Side-chain swaps in a nanobody against a Rufibacter DUF86 protein

An asparagine on a helix of the target, a DUF86 domain-containing protein from Rufibacter, stood out at this site: it hydrogen-bonded to the backbone of the nanobody's CDR3 while aromatic rings from that loop lay against it. Every structure and outcome described here was computed, and none was measured.

Target sequence: MRNKQGDVQRLQHIADAISDIEAFTKGVTFDSFSSNRMMVLACVKCFEIIGEAAGHLSEETKAEYTSIDWRNVKAFRNLMVHEYFKVSDRLVWQIIESNLPDLKRVVAKAIAALNTNLD

Starting nanobody: QVQLQESGGGLVQTGGSLRLSCKASGRSISDYLVAWSRQAPGKQREFVASILGSDGSAYYSGSVKGRFTVSRDNAKETVYLQMNDLKPEDSAVYYCAAIPIDGFFFSGGGPIYWGRGTQVTVSS

This is the structural model for those sequences.
Amino acid sequence: MRNKQGDVQRLQHIADAISDIEAFTKGVTFDSFSSNRMMVLACVKCFEIIGEAAGHLSEETKAEYTSIDWRNVKAFRNLMVHEYFKVSDRLVWQIIESNLPDLKRVVAKAIAALNTNLD
Amino acid sequence: QVQLQESGGGLVQTGGSLRLSCKASGRSISDYLVAWSRQAPGKQREFVASILGSDGSAYYSGSVKGRFTVSRDNAKETVYLQMNDLKPEDSAVYYCAAIPIDGFFFSGGGPIYWGRGTQVTVSS
Repeated sequence: MRNKQGDVQRLQHIADAISDIEAFTKGVTFDSFSSNRMMVLACVKCFEIIGEAAGHLSEETKAEYTSIDWRNVKAFRNLMVHEYFKVSDRLVWQIIESNLPDLKRVVAKAIAALNTNLD
Repeated sequence: QVQLQESGGGLVQTGGSLRLSCKASGRSISDYLVAWSRQAPGKQREFVASILGSDGSAYYSGSVKGRFTVSRDNAKETVYLQMNDLKPEDSAVYYCAAIPIDGFFFSGGGPIYWGRGTQVTVSS
């Protein structure tokens, strides 16, 4: 049960942020996304939450889920926050389309595994 | 695994033009967002322009919009930054970077790659 409470909560924050992005972008085209500044900023905020939570996961949990590059999940937040690049709306959209489905699946698996070990 | 080499910098008069090149080796630029940034002495590095390698969608900072154009030649694995109507404020070292699109959150995506930079100096 080591780190169970902290890592479960961090993974849940990631899952909730992914679900929020999915809700914001349901039925949305890229053209609609890129012209809706509030939607773009909301998704960017969700990626900040994902990166923060990922950065706080225990080394034990990260070692169990090595298919995810936890460094890059955190680094995407730094790209958006520090503005060394302006992260284009296109890049945010491509991450949503090409990376989020598999991240959601792995995070859900991790949460289920940690919850199974509770009792 | 990807190496980026900038070229095309130099000295130019106010109002002049330069074209910078960012040549990639190792992997196709179609897999990346390629971004130009610049850093003047004593200043923070700032975004200039970016282009998505897969479809050519381009984005510009407000300070260069209308004067600079980013383009790509995927066959040559090269991204270009055409800089027109240059001003002394554009003087900086210009860097290109490649950000993987597919698999960025996964172990196969790889890191962000940076070039070494090319100097642009705009004289009054």

Numbering runs sequentially along each chain, with no antibody scheme. The asparagine was the target's Asn99, and beside it binder Phe105 sat among the target's Phe47, Val73, Phe76, Ile95 and Leu103. Further along, CDR2 met the target's Arg90, while CDR1, CDR3 and framework residues surrounded its Phe85. Each mutant was made from the best design so far, the working design.

The first mutant combined D55W in CDR2 with I101M and G110H in CDR3. Asp55 had formed a salt bridge with target Arg90, Ile101 had met target Gln94 and Asn99, and the Gly110 backbone had hydrogen-bonded to target Asn72. With these swaps, binding was expected to fall sharply. No reliable pose emerged, so the contacts could not show which swap was responsible.

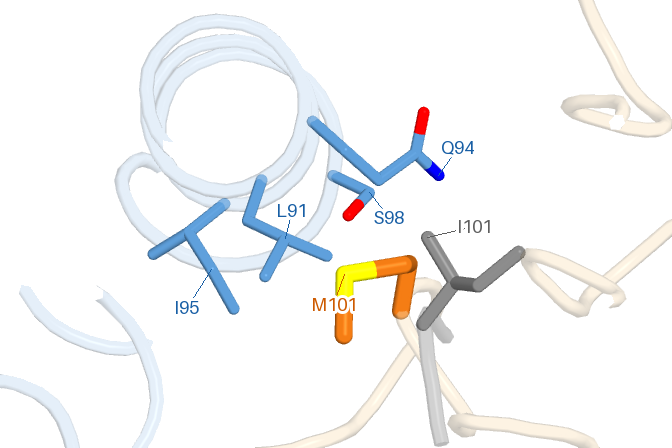
The I101M swap, with the old side chain gray, the new one orange, and target Leu91, Gln94, Ile95 and Ser98 blue. Throughout, dashed lines are the polar contacts of just the one model drawn; the discussion ignores those that don't recur across predictions.

F106V replaced a CDR3 ring that lay against the target's Ile68, Asn99, Asp102 and Leu103. With valine in place, the binder was predicted to match the working design, which stayed unchanged. Valine kept only target Asp102, while binder Ser107 gained contacts with target Ser67 and Ile68. The ring was apparently dispensable despite its broad footprint.

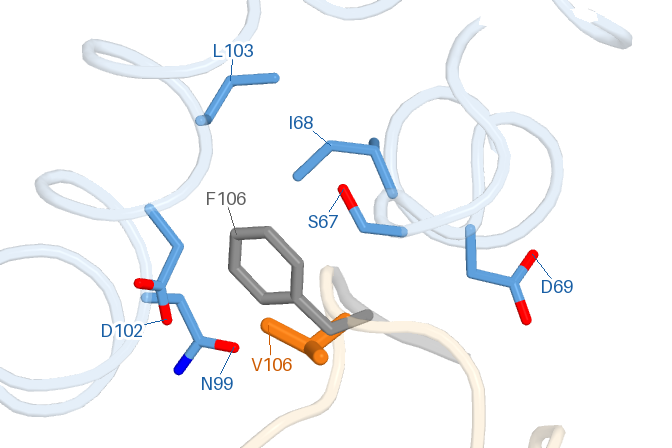
F106V beside target Ile68, Asn99, Asp102 and Leu103.

S57L changed a CDR2 serine that just grazed target Arg90. The predicted effect on affinity was negligible, and the swap was dropped. Leucine also only grazed the arginine, so its extra carbon probably found little to cover.

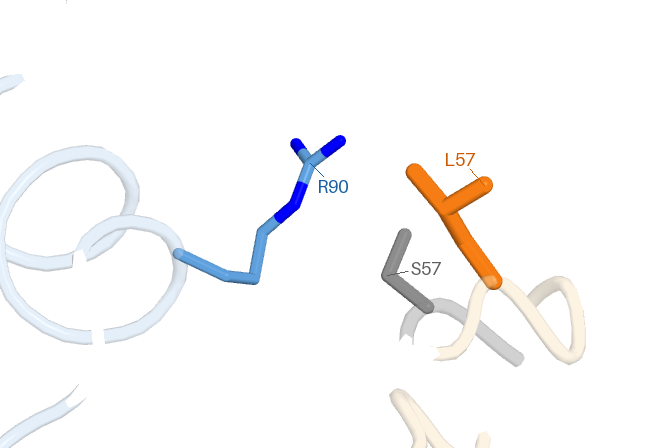
S57L beside target Arg90.

The binder was next changed by L33F and F106N. Leu33, in CDR1, had rested on target Leu91, and Phe106 on the patch around target Ile68 and Leu103. What followed was stronger predicted binding, and both swaps were carried forward. Phe33 reached target Ser88 and Arg90 as well as Leu91, and Asn106 hydrogen-bonded to the backbone of target Ser67. Broader packing by the new ring was a plausible cause, though neither swap was tested alone.

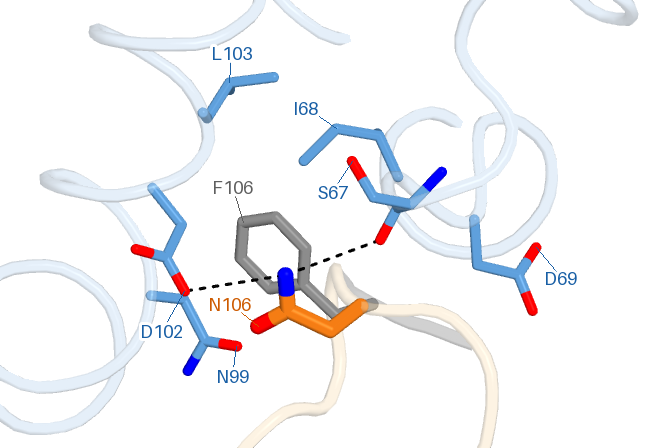
F106N beside target Ser67, Ile68, Asn99, Asp102 and Leu103.

Then came I101V, at the CDR3 isoleucine that leaned on target Gln94 and bonded through its backbone to Asn99. It helped predicted binding and joined the working design. Valine kept both contacts and added target Ile95, although binder Asn106 lost its bond to target Ser67. The shorter branched side chain may have let the loop settle more snugly against the helix.

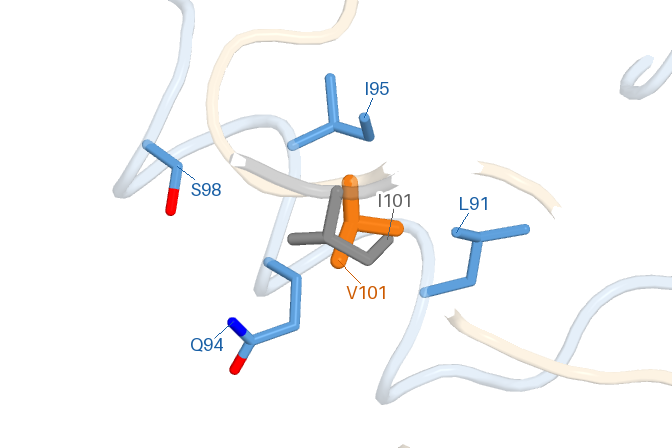
I101V beside target Leu91, Gln94, Ile95 and Ser98.

D55P and F105L came together. Asp55 by now only brushed target Arg90, whereas Phe105 filled its hydrophobic pocket and paired backbones with target Asp69. For this mutant, binding was expected to drop far below that of the working design, and it could not be placed with confidence. Leucine may have underfilled the pocket, or proline may have distorted CDR2.

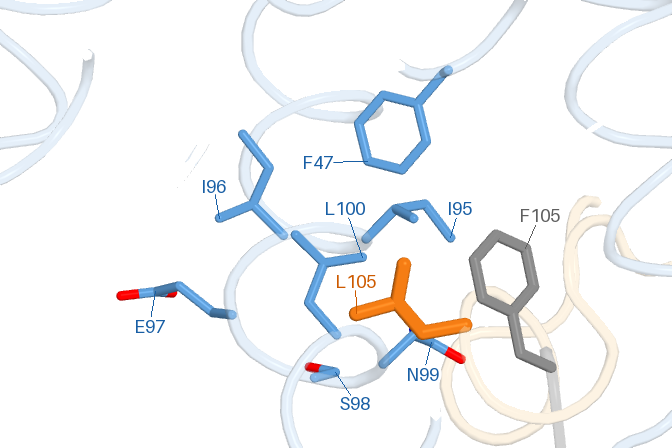
F105L, with the mutant laid onto the earlier design's pose, near target Phe47, Ile95 and Asn99.

Another mutant carried Y32F in CDR1 with I99L and N106V in CDR3. Tyr32 had made no lasting contact, Ile99 had touched target Phe85, and Asn106 had hydrogen-bonded to target Asp102. With these in place, the binder was predicted to outbind the working design, and replaced it. Phe32 stayed off the target, Leu99 met target Leu91, and Val106 rested on target Asp102. Binder Phe33 gained target Phe85 and Ser88, and binder Val101 gained Leu91. Closer hydrophobic packing around that leucine could explain the gain, but no single swap could be credited.

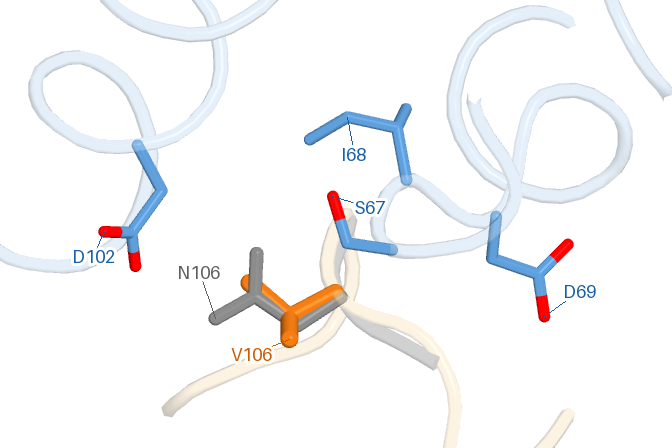
N106V beside target Ser67, Ile68, Asp69 and Asp102.

L52G removed a CDR2 side chain that lay along target Arg90. The computed effect on affinity was detrimental. Glycine only skimmed target Gln94, and the binder's own Asp102 lost its hydrogen bond to that glutamine. Leucine had probably covered the arginine's aliphatic stem, and glycine may also have loosened the loop.

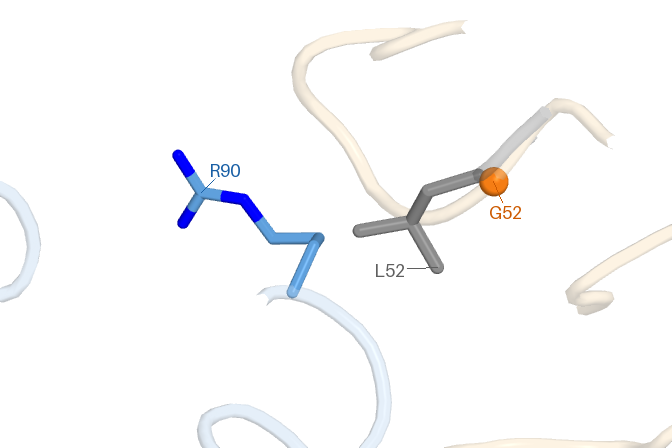
L52G beside target Arg90.

The binder was then changed by F33V, where the CDR1 ring spanned target Phe85, Ser88 and Leu91. The result was impaired binding in the model. Valine lost Ser88, and packing also lapsed between binder Leu99 and target Leu91 and between binder Trp114 and target Phe85. The ring's bulk seemed to support the surrounding cluster.

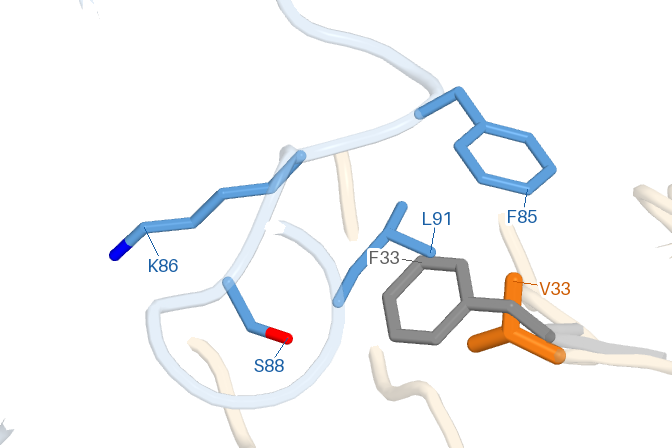
F33V beside target Phe85, Lys86, Ser88 and Leu91.

Next came F104G with S107D, both in CDR3. Phe104 had lain against target Asn72 and Phe76, and Ser107 had hydrogen-bonded along the target backbone from Thr66 to Ile68. The pair hurt predicted binding badly. The nanobody took a different pose, with the Gly104 backbone bonded to target Asn78 and Asp107 just reaching target His82. Losing the ring, or presenting a carboxylate to backbone carbonyls, could each have dislodged the loop.

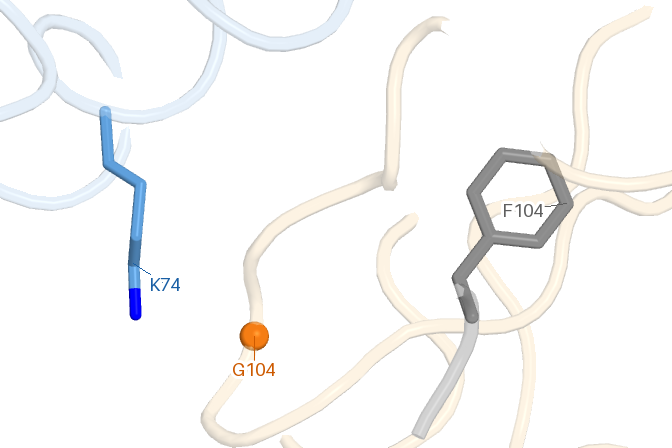
F104G, with the old binder laid onto the new pose, near target Lys74.

V101S was paired with P111K, again in CDR3. Val101 had nestled against target Leu91 and Gln94, while Pro111 scarcely met target Asn72. Once both were swapped, binding was expected to decrease. Ser101 made backbone hydrogen bonds to target Ser98 and Asn99 but lost the packing, and Lys111 only brushed target Arg71 and Asn72. New polar contacts perhaps failed to repay the lost nonpolar ones, though removing the proline may also have mattered.

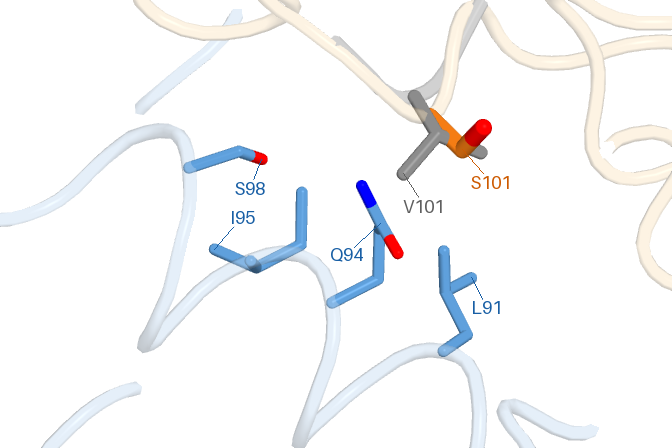
V101S beside target Leu91, Gln94, Ile95 and Ser98.

F104M exchanged the ring on target Asn72 and Phe76 for a flexible chain. With methionine in place, the binder was predicted to underperform the working design by a wide margin. Met104 kept those contacts and its backbone bonds and even added target Ile95, while binder Phe33 lost target Ser88. The contacts hardly explained so large a drop, but a flat, rigid ring may have fitted this surface better.

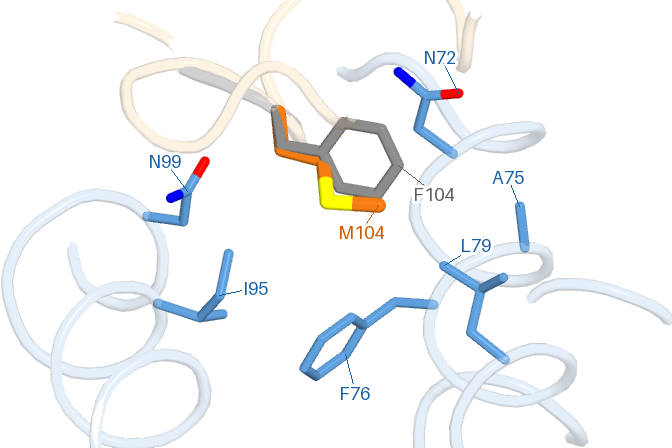
F104M beside target Asn72, Phe76, Ile95 and Asn99.

F33I, S107P and G110K were made together. Phe33 had covered target Phe85, Ser88 and Leu91, Ser107 had held the target loop around Ser67, and Gly110 had bonded to target Asn72. The predicted effect on affinity was severely detrimental, and no trustworthy pose remained. Proline lacks serine's hydroxyl and backbone NH, lysine might not fit where glycine did, and isoleucine offers no ring, so any of them could have contributed.

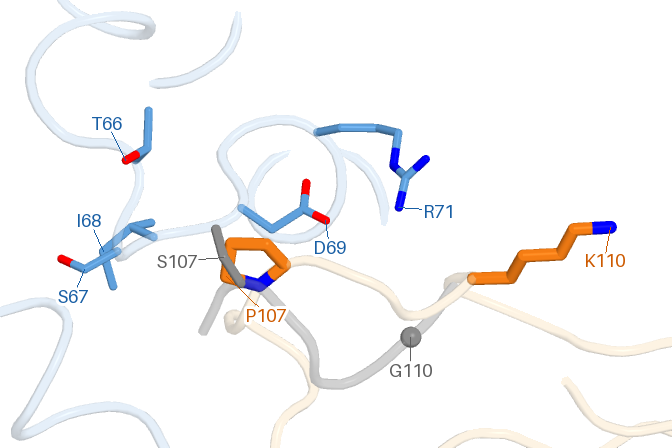
S107P and G110K beside target Thr66, Ser67, Ile68, Asp69 and Arg71.

The binder was also changed by F104L, at the ring resting on target Asn72 and Phe76. Weaker predicted binding followed, though the loss was smaller than with methionine. Leucine retained the contacts and added target Ile95, so again they gave no explanation. Together, these single swaps suggested that hydrophobicity alone could not replace the aromatic shape.

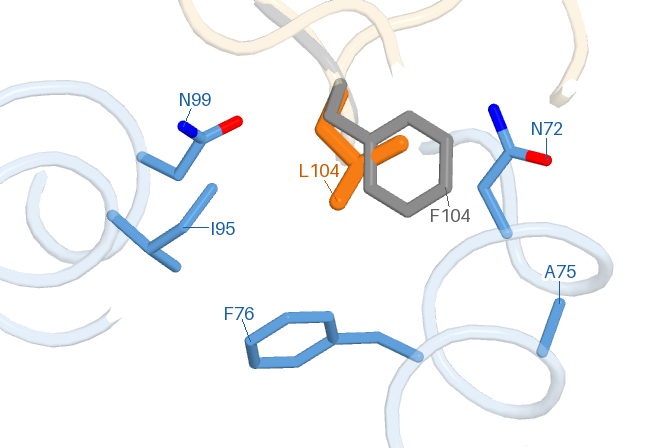
F104L beside target Asn72, Ala75, Phe76, Ile95 and Asn99.

Then there was S57E with V101L. Ser57 now lay against target Arg90, and Val101 against target Leu91 and Gln94. The combination greatly hurt modelled binding. Glu57 formed a salt bridge with the arginine, but Leu101 lost target Leu91, and binder Asp102 lost its bond to target Ser98. Leucine may have been too long here, consistent with valine's advantage over isoleucine, though the glutamate could not be cleared of blame.

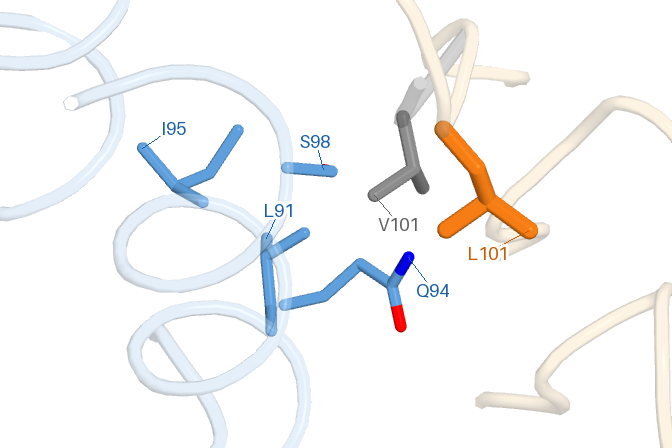
V101L beside target Leu91, Gln94, Ile95 and Ser98.

Y59M replaced a CDR2 tyrosine that touched target Ser88. For this mutant, binding was expected to stay level with the working design, which was retained. Methionine kept Ser88 and added target Lys86, suggesting that this position did not need a ring.

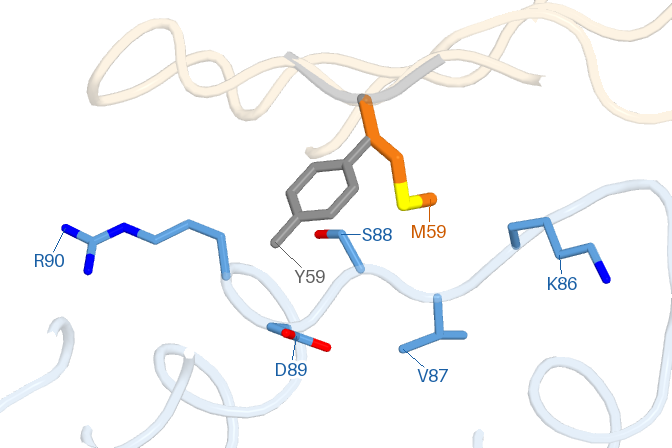
Y59M beside target Lys86, Ser88 and Arg90.

The best design overall carried Y32F, L33F, I99L, I101V and F106V, and was predicted to bind far better than the start, with a confidently modelled interface.

Final nanobody: QVQLQESGGGLVQTGGSLRLSCKASGRSISDFFVAWSRQAPGKQREFVASILGSDGSAYYSGSVKGRFTVSRDNAKETVYLQMNDLKPEDSAVYYCAALPVDGFFVSGGGPIYWGRGTQVTVSS

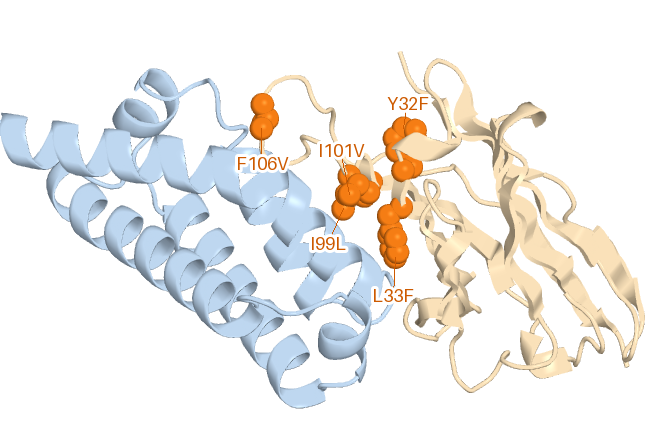
The whole final complex, with the target pale blue, the binder pale orange and the side chains that differ from the start as orange spheres.

The predictions favored a CDR3 with phenylalanine at 104 against target Phe76 and a compact valine at 101. They also favored an aromatic ring at 33, over target Phe85 and Leu91, and leucine at 52 along target Arg90. The best design kept Phe105 in the hydrophobic pocket, Leu99 on target Leu91, Asp55 paired with the arginine, and the hydrogen bonds of Ser107 and Gly110, although these positions were only ever varied alongside others. Binder positions 57, 59 and 106 tolerated the single swaps tried. The models argued against shrinking 33 or 52 and against nonaromatic side chains at 104, and less directly against polar or longer residues at 101 and against disturbing 55, 105, 107 or 110. An added contact, even a salt bridge, did not guarantee better predicted binding.